Student: The target is crossover junction endodeoxyribonuclease RuvC: MRVIGLDLSLTATGFALIEDDTITVRTITSKPSGDSFADRHSRLHNLVANILCNHLPTGPIDLVVIEQPAFSRTTGHHHDRSGLWWMVVDAIWGWREEITPMAEVSPTTLKKYATGKGNAAKDAVLLAVARRYPHVDIRDNNMADALVLAAMGARHLEHPIDDVPQLNQTAMAAVRWPS

The starting minibinder is: SYEERVRRINRRLERLDPEKLKRFARLMKKRAEEFLKESPDFSGEQRKLLKIYINQINNLNGVYYFIYMTKRYFPELLSKVLDAAEKILDEVEG

This is the structural model for those sequences.
Amino acid sequence: MRVIGLDLSLTATGFALIEDDTITVRTITSKPSGDSFADRHSRLHNLVANILCNHLPTGPIDLVVIEQPAFSRTTGHHHDRSGLWWMVVDAIWGWREEITPMAEVSPTTLKKYATGKGNAAKDAVLLAVARRYPHVDIRDNNMADALVLAAMGARHLEHPIDDVPQLNQTAMAAVRWPS
Amino acid sequence: SYEERVRRINRRLERLDPEKLKRFARLMKKRAEEFLKESPDFSGEQRKLLKIYINQINNLNGVYYFIYMTKRYFPELLSKVLDAAEKILDEVEG
């Protein structure tokens, strides 16, 4: 079983990989290199390339679980975030000439799985995840969110890595899982 | 069809042992850099983009990505890329 949790961000993407009994978490960073249209375009292409080529596993992937992009009026280039999201989704679907199963999860659904409350603060999610997976070196919110996504995917594939309360498990019903 | 050629190339790559795959990636990257040099009509932005894809030809995922992005952004190179991939596979497998 190989399941990926992916929490896309321009600056700090959360990545989690579950391979049978092994859990890997990473934060994939990217820095702005300029503000022109061409600079931002190149940054997106470099970030997609880094995620797919250097962080995804080389073998078959059973499921990728990705967090839905959040809208924010406070960022000057919010369309870059949505663009990144679709560039990654499109590439994962197309790059091997075969469809990789994918599911998308809202931030509210992620929080409910992690804590039992869909409106939990990010610190509460991080704390709950750190307590639940004590053998995983979780250093930030991005890693925590990605691991929750991967853990939900593993539960969907009938190979859960956790024993979350039944209330938390009800979050699974909100996700449109691939066949 | 193009998709069938790519699927066949991918299956051959997936059967290579790690040493043969490393040799494929090195040769493919070198050939792709030659394609860039032989294409003086690309804009500076096109060259920058193609370099991003070429720099990833280090492992199986980088090869998948390079072929996919060539199909998408440099379709005029696709036939040459697939021809090179098949020729290099013939050399590495034999």
């Amino acid at each position: 079983m190989r399941v990926i949790g992916l929490d896309l961000s321009l600056t700090a993407t959360g990545f989690a990989l579950i391979e049978d009994d092994t859990i890997t978490v990473r934060t994939i960073t990217s820095k702005p290199s300029g503000d022109s249209f061409a600079d931002r375009h190149s940054r997106l292409h470099n970030l997609v390339a880094n995620i797919l080529c250097n962080h995804l596993p080389t073998g078959p992937i059973d499921l990728v679980v990705i967090e839905q992009p959040a809208f924010s009026r406070t960022t000057g280039h919010h369309h870059d975030r949505s663009g990144l999201w679709w560039m990654v989704v499109d590439a994962i679907w197309g790059w091997r000439e075969e469809i990789t199963p994918m599911a998308e999860v809202s931030p509210t659904t992620l929080k409910k799985y992690a804590t039992g409350k869909g409106n939990a603060a990010k610190d509460a999610v991080l704390l709950a995840v750190a307590r639940r997976y004590p053998h995983v070196d979780i250093r930030d919110n991005n890693m925590a969110d990605a691991l929750v996504l991967a853990a939900m995917g593993a539960r969907h594939l009938e190979h859960p890595i956790d024993d979350v309360p039944q209330l938390n498990q009800t979050a699974m019903a909100a996700v449109r899982w691939p066949s | 069809s193009y998709e069938e050629r790519v699927r066949r190339i991918n299956r051959r790559l997936e059967r290579l042992d790690p040493e043969k795959l490393k040799r494929f990636a090195r040769l493919m990257k070198k050939r792709a850099e030659e394609f860039l040099k032989e294409s003086p009509d690309f804009s500076g932005e096109q060259r920058k983009l193609l370099k991003i894809y070429i720099n990833q030809i280090n492992n199986l995922n980088g090869v998948y990505y390079f072929i996919y992005m060539t199909k998408r952004y440099f379709p005029e190179l696709l036939s040459k890329v697939l021809d090179a991939a098949e020729k290099i596979l013939d050399e590495v497998e034999g």

Tutor: All structures and effects on binding here are a model's predictions, not measured results.

Student: Is the N10Y, Y65F variant a poorer binder than the starting sequence?

Tutor: No, it is predicted to bind better, and it becomes the parent sequence. On binder helix 4, Phe65 keeps tyrosine's contacts with target Ala49, Leu52, Cys53 and Trp95 and adds Val48. Shedding a hydroxyl plausibly suits this nonpolar patch. On helix 1, Asn10 hydrogen-bonds to the backbone of target Arg96, whereas Tyr10 lies against that residue and bonds to the Trp95 backbone. Either mutation could explain the gain.

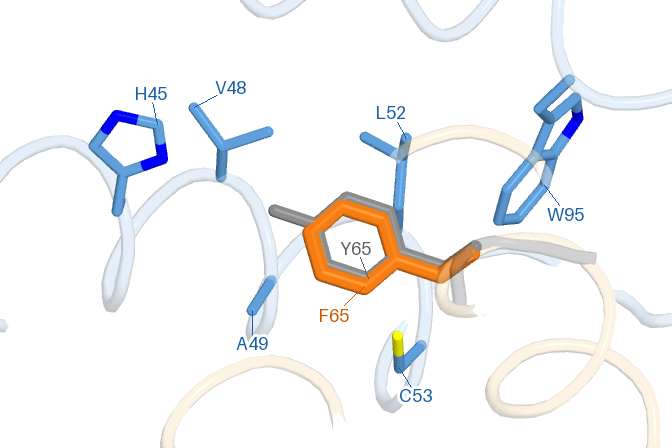
Y65F beside target Val48, Leu52, Cys53 and Trp95, with the old side chain gray, the new one orange and target residues blue. Dashes in these pictures mark polar contacts in a single prediction; only those that persist from model to model count as bonds in the text.

Student: What is the expected outcome of K48S with F65S?

Tutor: Binding is likely impaired, so the parent stays. On helix 3, Ser48 loses lysine's hydrogen bond to target Ser42. Ser65 only grazes the patch that phenylalanine covers, probably being too small and polar to fill it.

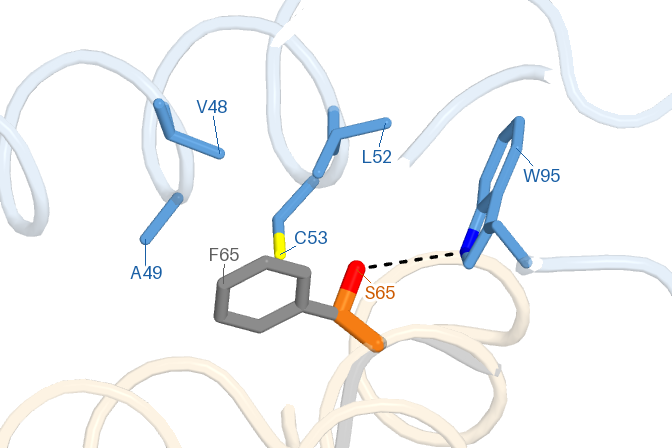
F65S among target Val48, Ala49, Leu52, Cys53 and Trp95.

Student: Could Y10D, Q56L and K87E cost the binder some grip?

Tutor: Yes, the predicted grip loosens greatly, and none is kept. Asp10 gives up tyrosine's contacts and brings a negative charge near target Glu97, which loses its bonds to binder Arg7 and Lys71, possibly through repulsion. Leu56 on helix 3 still meets target Ala49 and Cys53 but cannot make glutamine's hydrogen bond to Asn54. Position 87, on helix 5, has no lasting target contact either way.

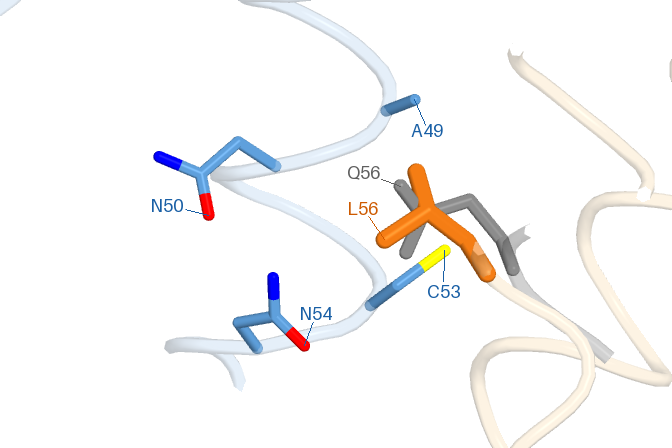
Q56L near target Ala49, Cys53 and Asn54.

Student: Does Y53F with Q56S make a poorer binder?

Tutor: No, an equivalent one in the model, so the parent stands. On helix 3, Phe53 loses tyrosine's hydrogen bond to target His45, but binder Tyr73 forms one, perhaps compensating. The shorter Ser56 retains contact with target Cys53 while letting go of Ala49 and Asn54.

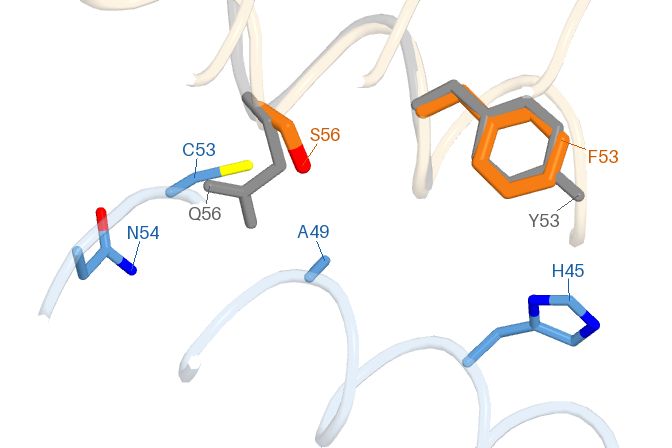
Q56S and Y53F with target His45, Ala49, Cys53 and Asn54.

Student: What should I expect from E3Y with Y64I?

Tutor: Binding is likely comparable, and neither is adopted. On helix 1, Tyr3 rests against target Glu97, which Glu3 only skims. On helix 4, Ile64 meets target Trp95 and Arg96 as tyrosine does, so a ring seems unnecessary there. Binder Tyr10 loses a hydrogen bond to target Trp95, and binder Tyr68 one to target Asp90.

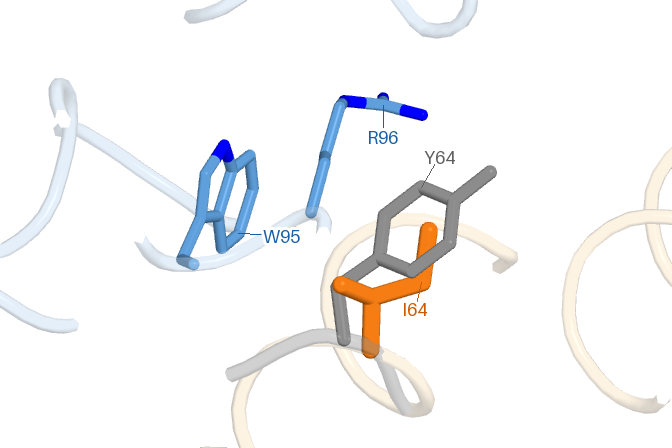
Y64I beside target Trp95 and Arg96.

Student: Could Y64I with Y68Q weaken the hold?

Tutor: No, the modelled hold tightens, making this the new parent sequence. Ile64 again preserves the contacts with target Trp95 and Arg96. Further along helix 4, Tyr68 bonds to target Asp90 and touches Ala91, Gly94 and Trp95; Gln68 instead bonds to the Ala91 backbone while staying against Trp95. A slimmer, flexible amide may fit this target helix end better. The previous variant hints that Gln68 matters, but does not isolate it.

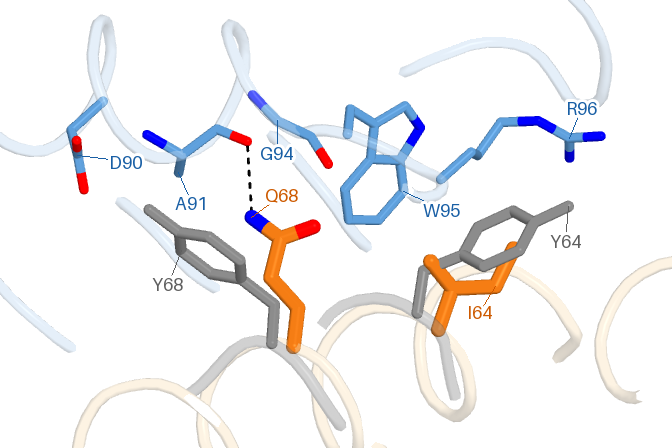
Y68Q and Y64I with target Asp90, Ala91, Trp95 and Arg96.

Student: Is the Y10M, Y53T variant a poorer binder than this parent?

Tutor: Yes, far poorer by prediction, and it is dropped. Met10 touches target Arg96 just as tyrosine does, but the short Thr53 no longer reaches target His45. Binder Arg7, Ile52 and Phe65 also lose contacts. Since phenylalanine is tolerated at 53, losing the ring may matter more than losing the hydrogen bond, though Met10 could share the blame.

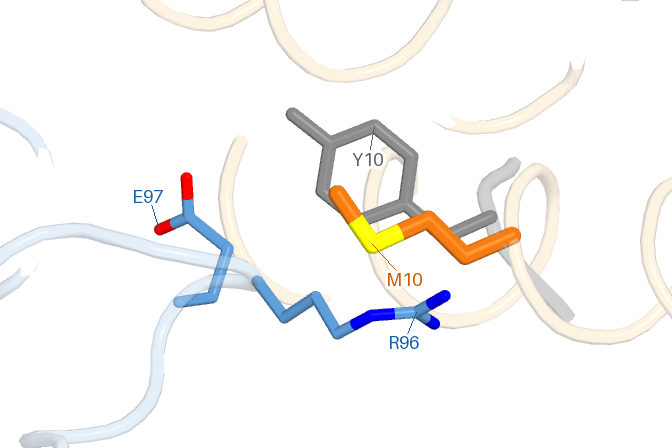
Y10M near target Arg96 and Glu97.

Student: How is E3Y with I64K expected to fare?

Tutor: Binding is likely impaired, so the parent remains. Tyr3 removes a negative charge near target Glu97 but finds no lasting contact. Lys64 loses isoleucine's contacts with target Trp95 and Arg96, and binder Val6, Arg7 and Tyr10 lose theirs with the same loop. A positive charge probably sits badly beside the target's arginine.

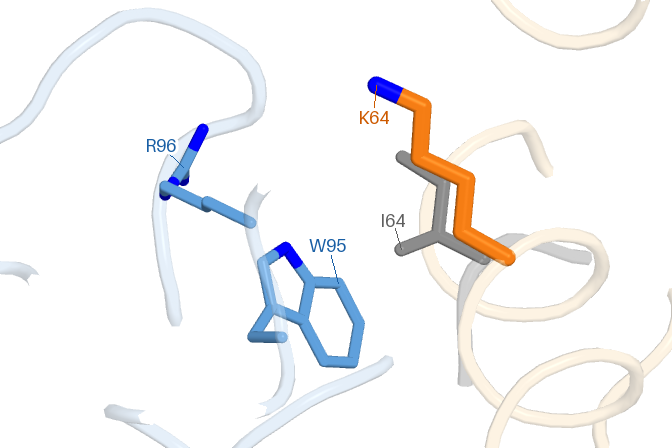
I64K beside target Trp95 and Arg96.

Student: Could I64L with R72K loosen the grip?

Tutor: No, the computed grip stays about as before, and the parent is unchanged. Leu64 offers target Trp95 and Arg96 a similar hydrophobic surface, while Lys72, also on helix 4, preserves arginine's salt bridge to target Asp90. Both mutations conserve the chemistry.

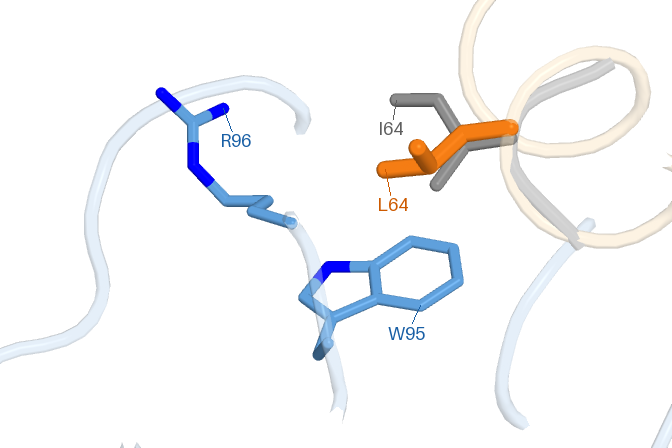
I64L beside target Trp95 and Arg96.

Student: Does L60S with I64L bind more poorly than the parent?

Tutor: Yes, it is predicted to, and it is set aside. Leu64 keeps its usual partners, and position 60, early in helix 4, only brushes target Thr58 before and after, so direct contacts don't explain the drop. Binder Glu14 and Lys71 lose salt bridges to target Arg96 and Glu97, respectively. Perhaps Leu60 helps hold the binder's helices in place.

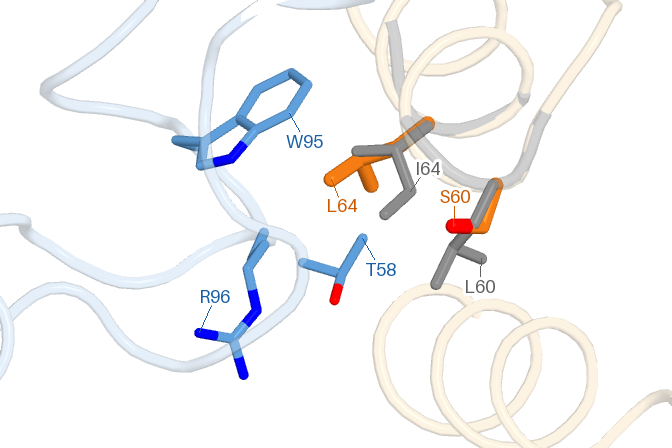
I64L and L60S with target Thr58, Trp95 and Arg96.

Student: What is the expectation for K48R, Y53F and Q56S together?

Tutor: Binding is likely improved, and all three enter the parent sequence. Lys48 hardly reaches target Ser42, whereas the longer Arg48 lies against target Ala38. Phe53 gives up the hydrogen bond to target His45, and Ser56 has only slight contact with target Ala49 and Cys53. Binder Asn61 gains a bond to the backbone of target Leu52. The Y53F, Q56S pair is neutral on an earlier parent, which suggests that Arg48 helps, although the backgrounds differ.

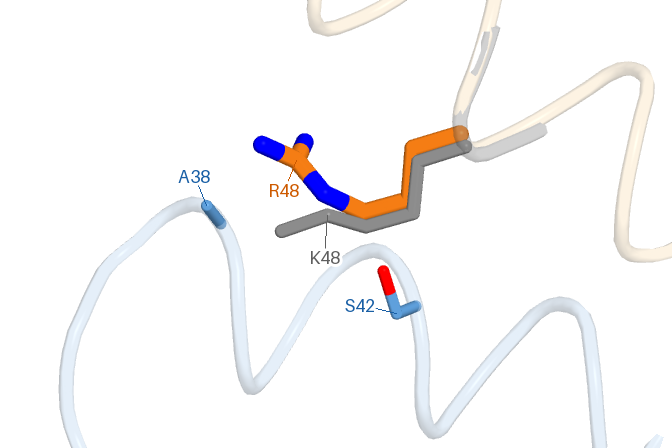
K48R near target Ala38 and Ser42.

Student: Could Y2W with Y73E cost some grip?

Tutor: Yes, the predicted grip loosens sharply, so neither is kept. In the parent, Tyr2 on helix 1 hydrogen-bonds to target Glu97, and Tyr73 on helix 4 leans on target His45. The variant cannot be placed reliably, so its contacts are unknown. Tryptophan lacks tyrosine's hydroxyl, and glutamate replaces a ring with a charge; either might be responsible.

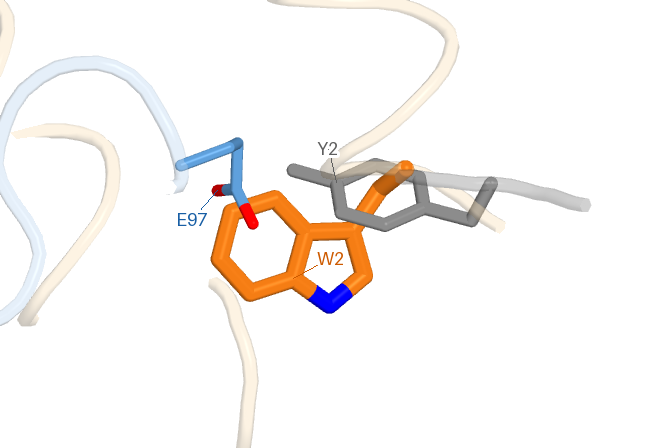
Y2W near target Glu97, with the variant overlaid on the parent's pose.

Student: Is the L49R, Q68R, K71Q variant a poorer binder?

Tutor: Yes, much poorer in the model, and the parent stays. Arg49 on helix 3 keeps leucine's contact with target His45 and adds a hydrogen bond to His41. Arg68 bonds to the target backbone at Asp90 and Gly94 as well as Ala91. However, Gln71 on helix 4 loses the salt bridge to target Glu97, and binder Asn61 loses its bond to target Leu52. Those losses, or the cost of stripping water from the arginines, may outweigh the new bonds.

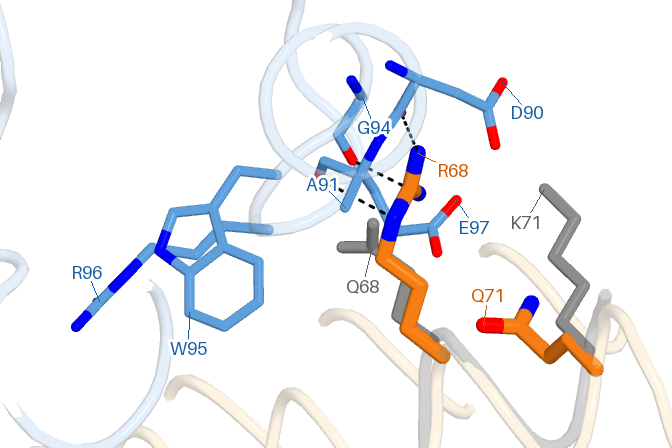
Q68R and K71Q with target Asp90, Ala91, Gly94, Trp95 and Glu97.

Student: What outcome is expected for E3R with M28L?

Tutor: Binding is likely comparable, so neither is carried forward. Arg3 replaces a like charge near target Glu97 and hydrogen-bonds to its backbone. That looks favorable, so the contacts don't explain the lack of gain. Position 28 on helix 2 stays out of the interface.

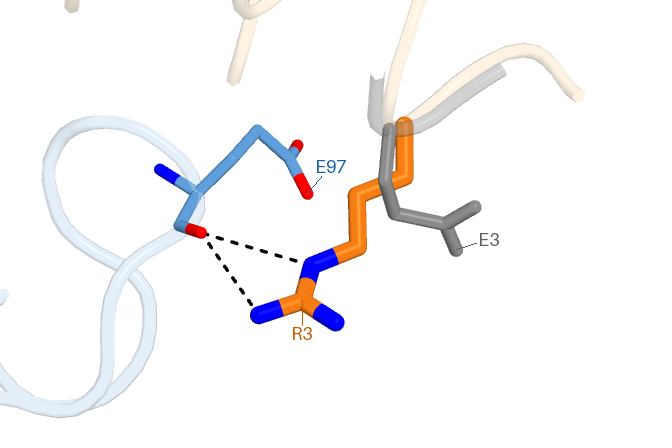
E3R beside target Glu97.

Student: Could S56A with Q68Y weaken the hold?

Tutor: Yes, the modelled hold loosens, and the parent is retained. Ala56 lacks serine's hydroxyl and its faint contact with target Ala49, merely skimming Cys53. Tyr68 trades the backbone bond to target Ala91 for a bond to Asp90 and broader packing. This fits a preference for glutamine at 68, though Ala56 may contribute.

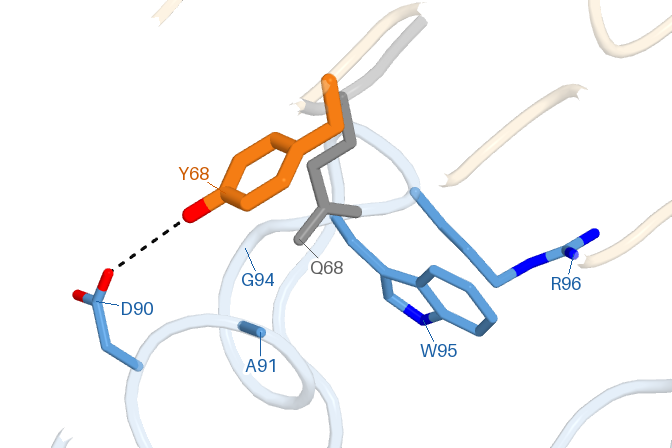
Q68Y among target Asp90, Ala91, Gly94 and Trp95.

Student: Which design is best overall?

Tutor: The one carrying N10Y, K48R, Y53F, Q56S, Y64I, Y65F and Y68Q. It is predicted to bind far better than the start, with a confidently modelled interface: SYEERVRRIYRRLERLDPEKLKRFARLMKKRAEEFLKESPDFSGEQRRLLKIFINSINNLNGVIFFIQMTKRYFPELLSKVLDAAEKILDEVEG

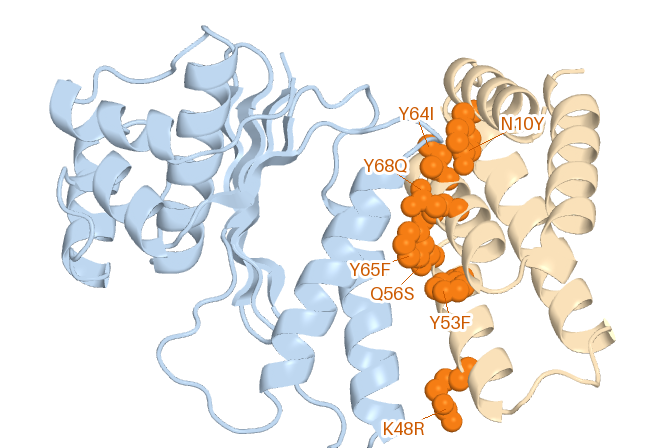
The final complex, with the target pale blue, the binder pale orange and side chains that differ from the start as orange spheres.

Student: So what does this target want from a binder?

Tutor: The predictions favor a nonpolar center on binder helix 4: phenylalanine at 65 against target Val48, Ala49, Leu52, Cys53 and Trp95, and isoleucine or leucine at 64 against target Trp95 and Arg96. Around it, they favor amides at 61 and 68 that bond to the target backbone, and positive charges at 71 and 72 facing target Glu97 and Asp90.

Along the target helix bearing His45, the favored binder places Arg48, hydrophobic Leu49 and Ile52, and aromatic rings at 53 and 73, while serine suffices at 56. Binder Tyr2, Val6, Arg7, Tyr10 and Glu14 hold the target loop at Arg96 and Glu97.

Because the mutations come in groups, individual preferences remain inferences. Still, the predictions discourage small polar residues at 53, 60 and 65, acids at 10 and 73, lysine at 64, and adding arginines at 49 and 68 while giving up the salt bridge at 71.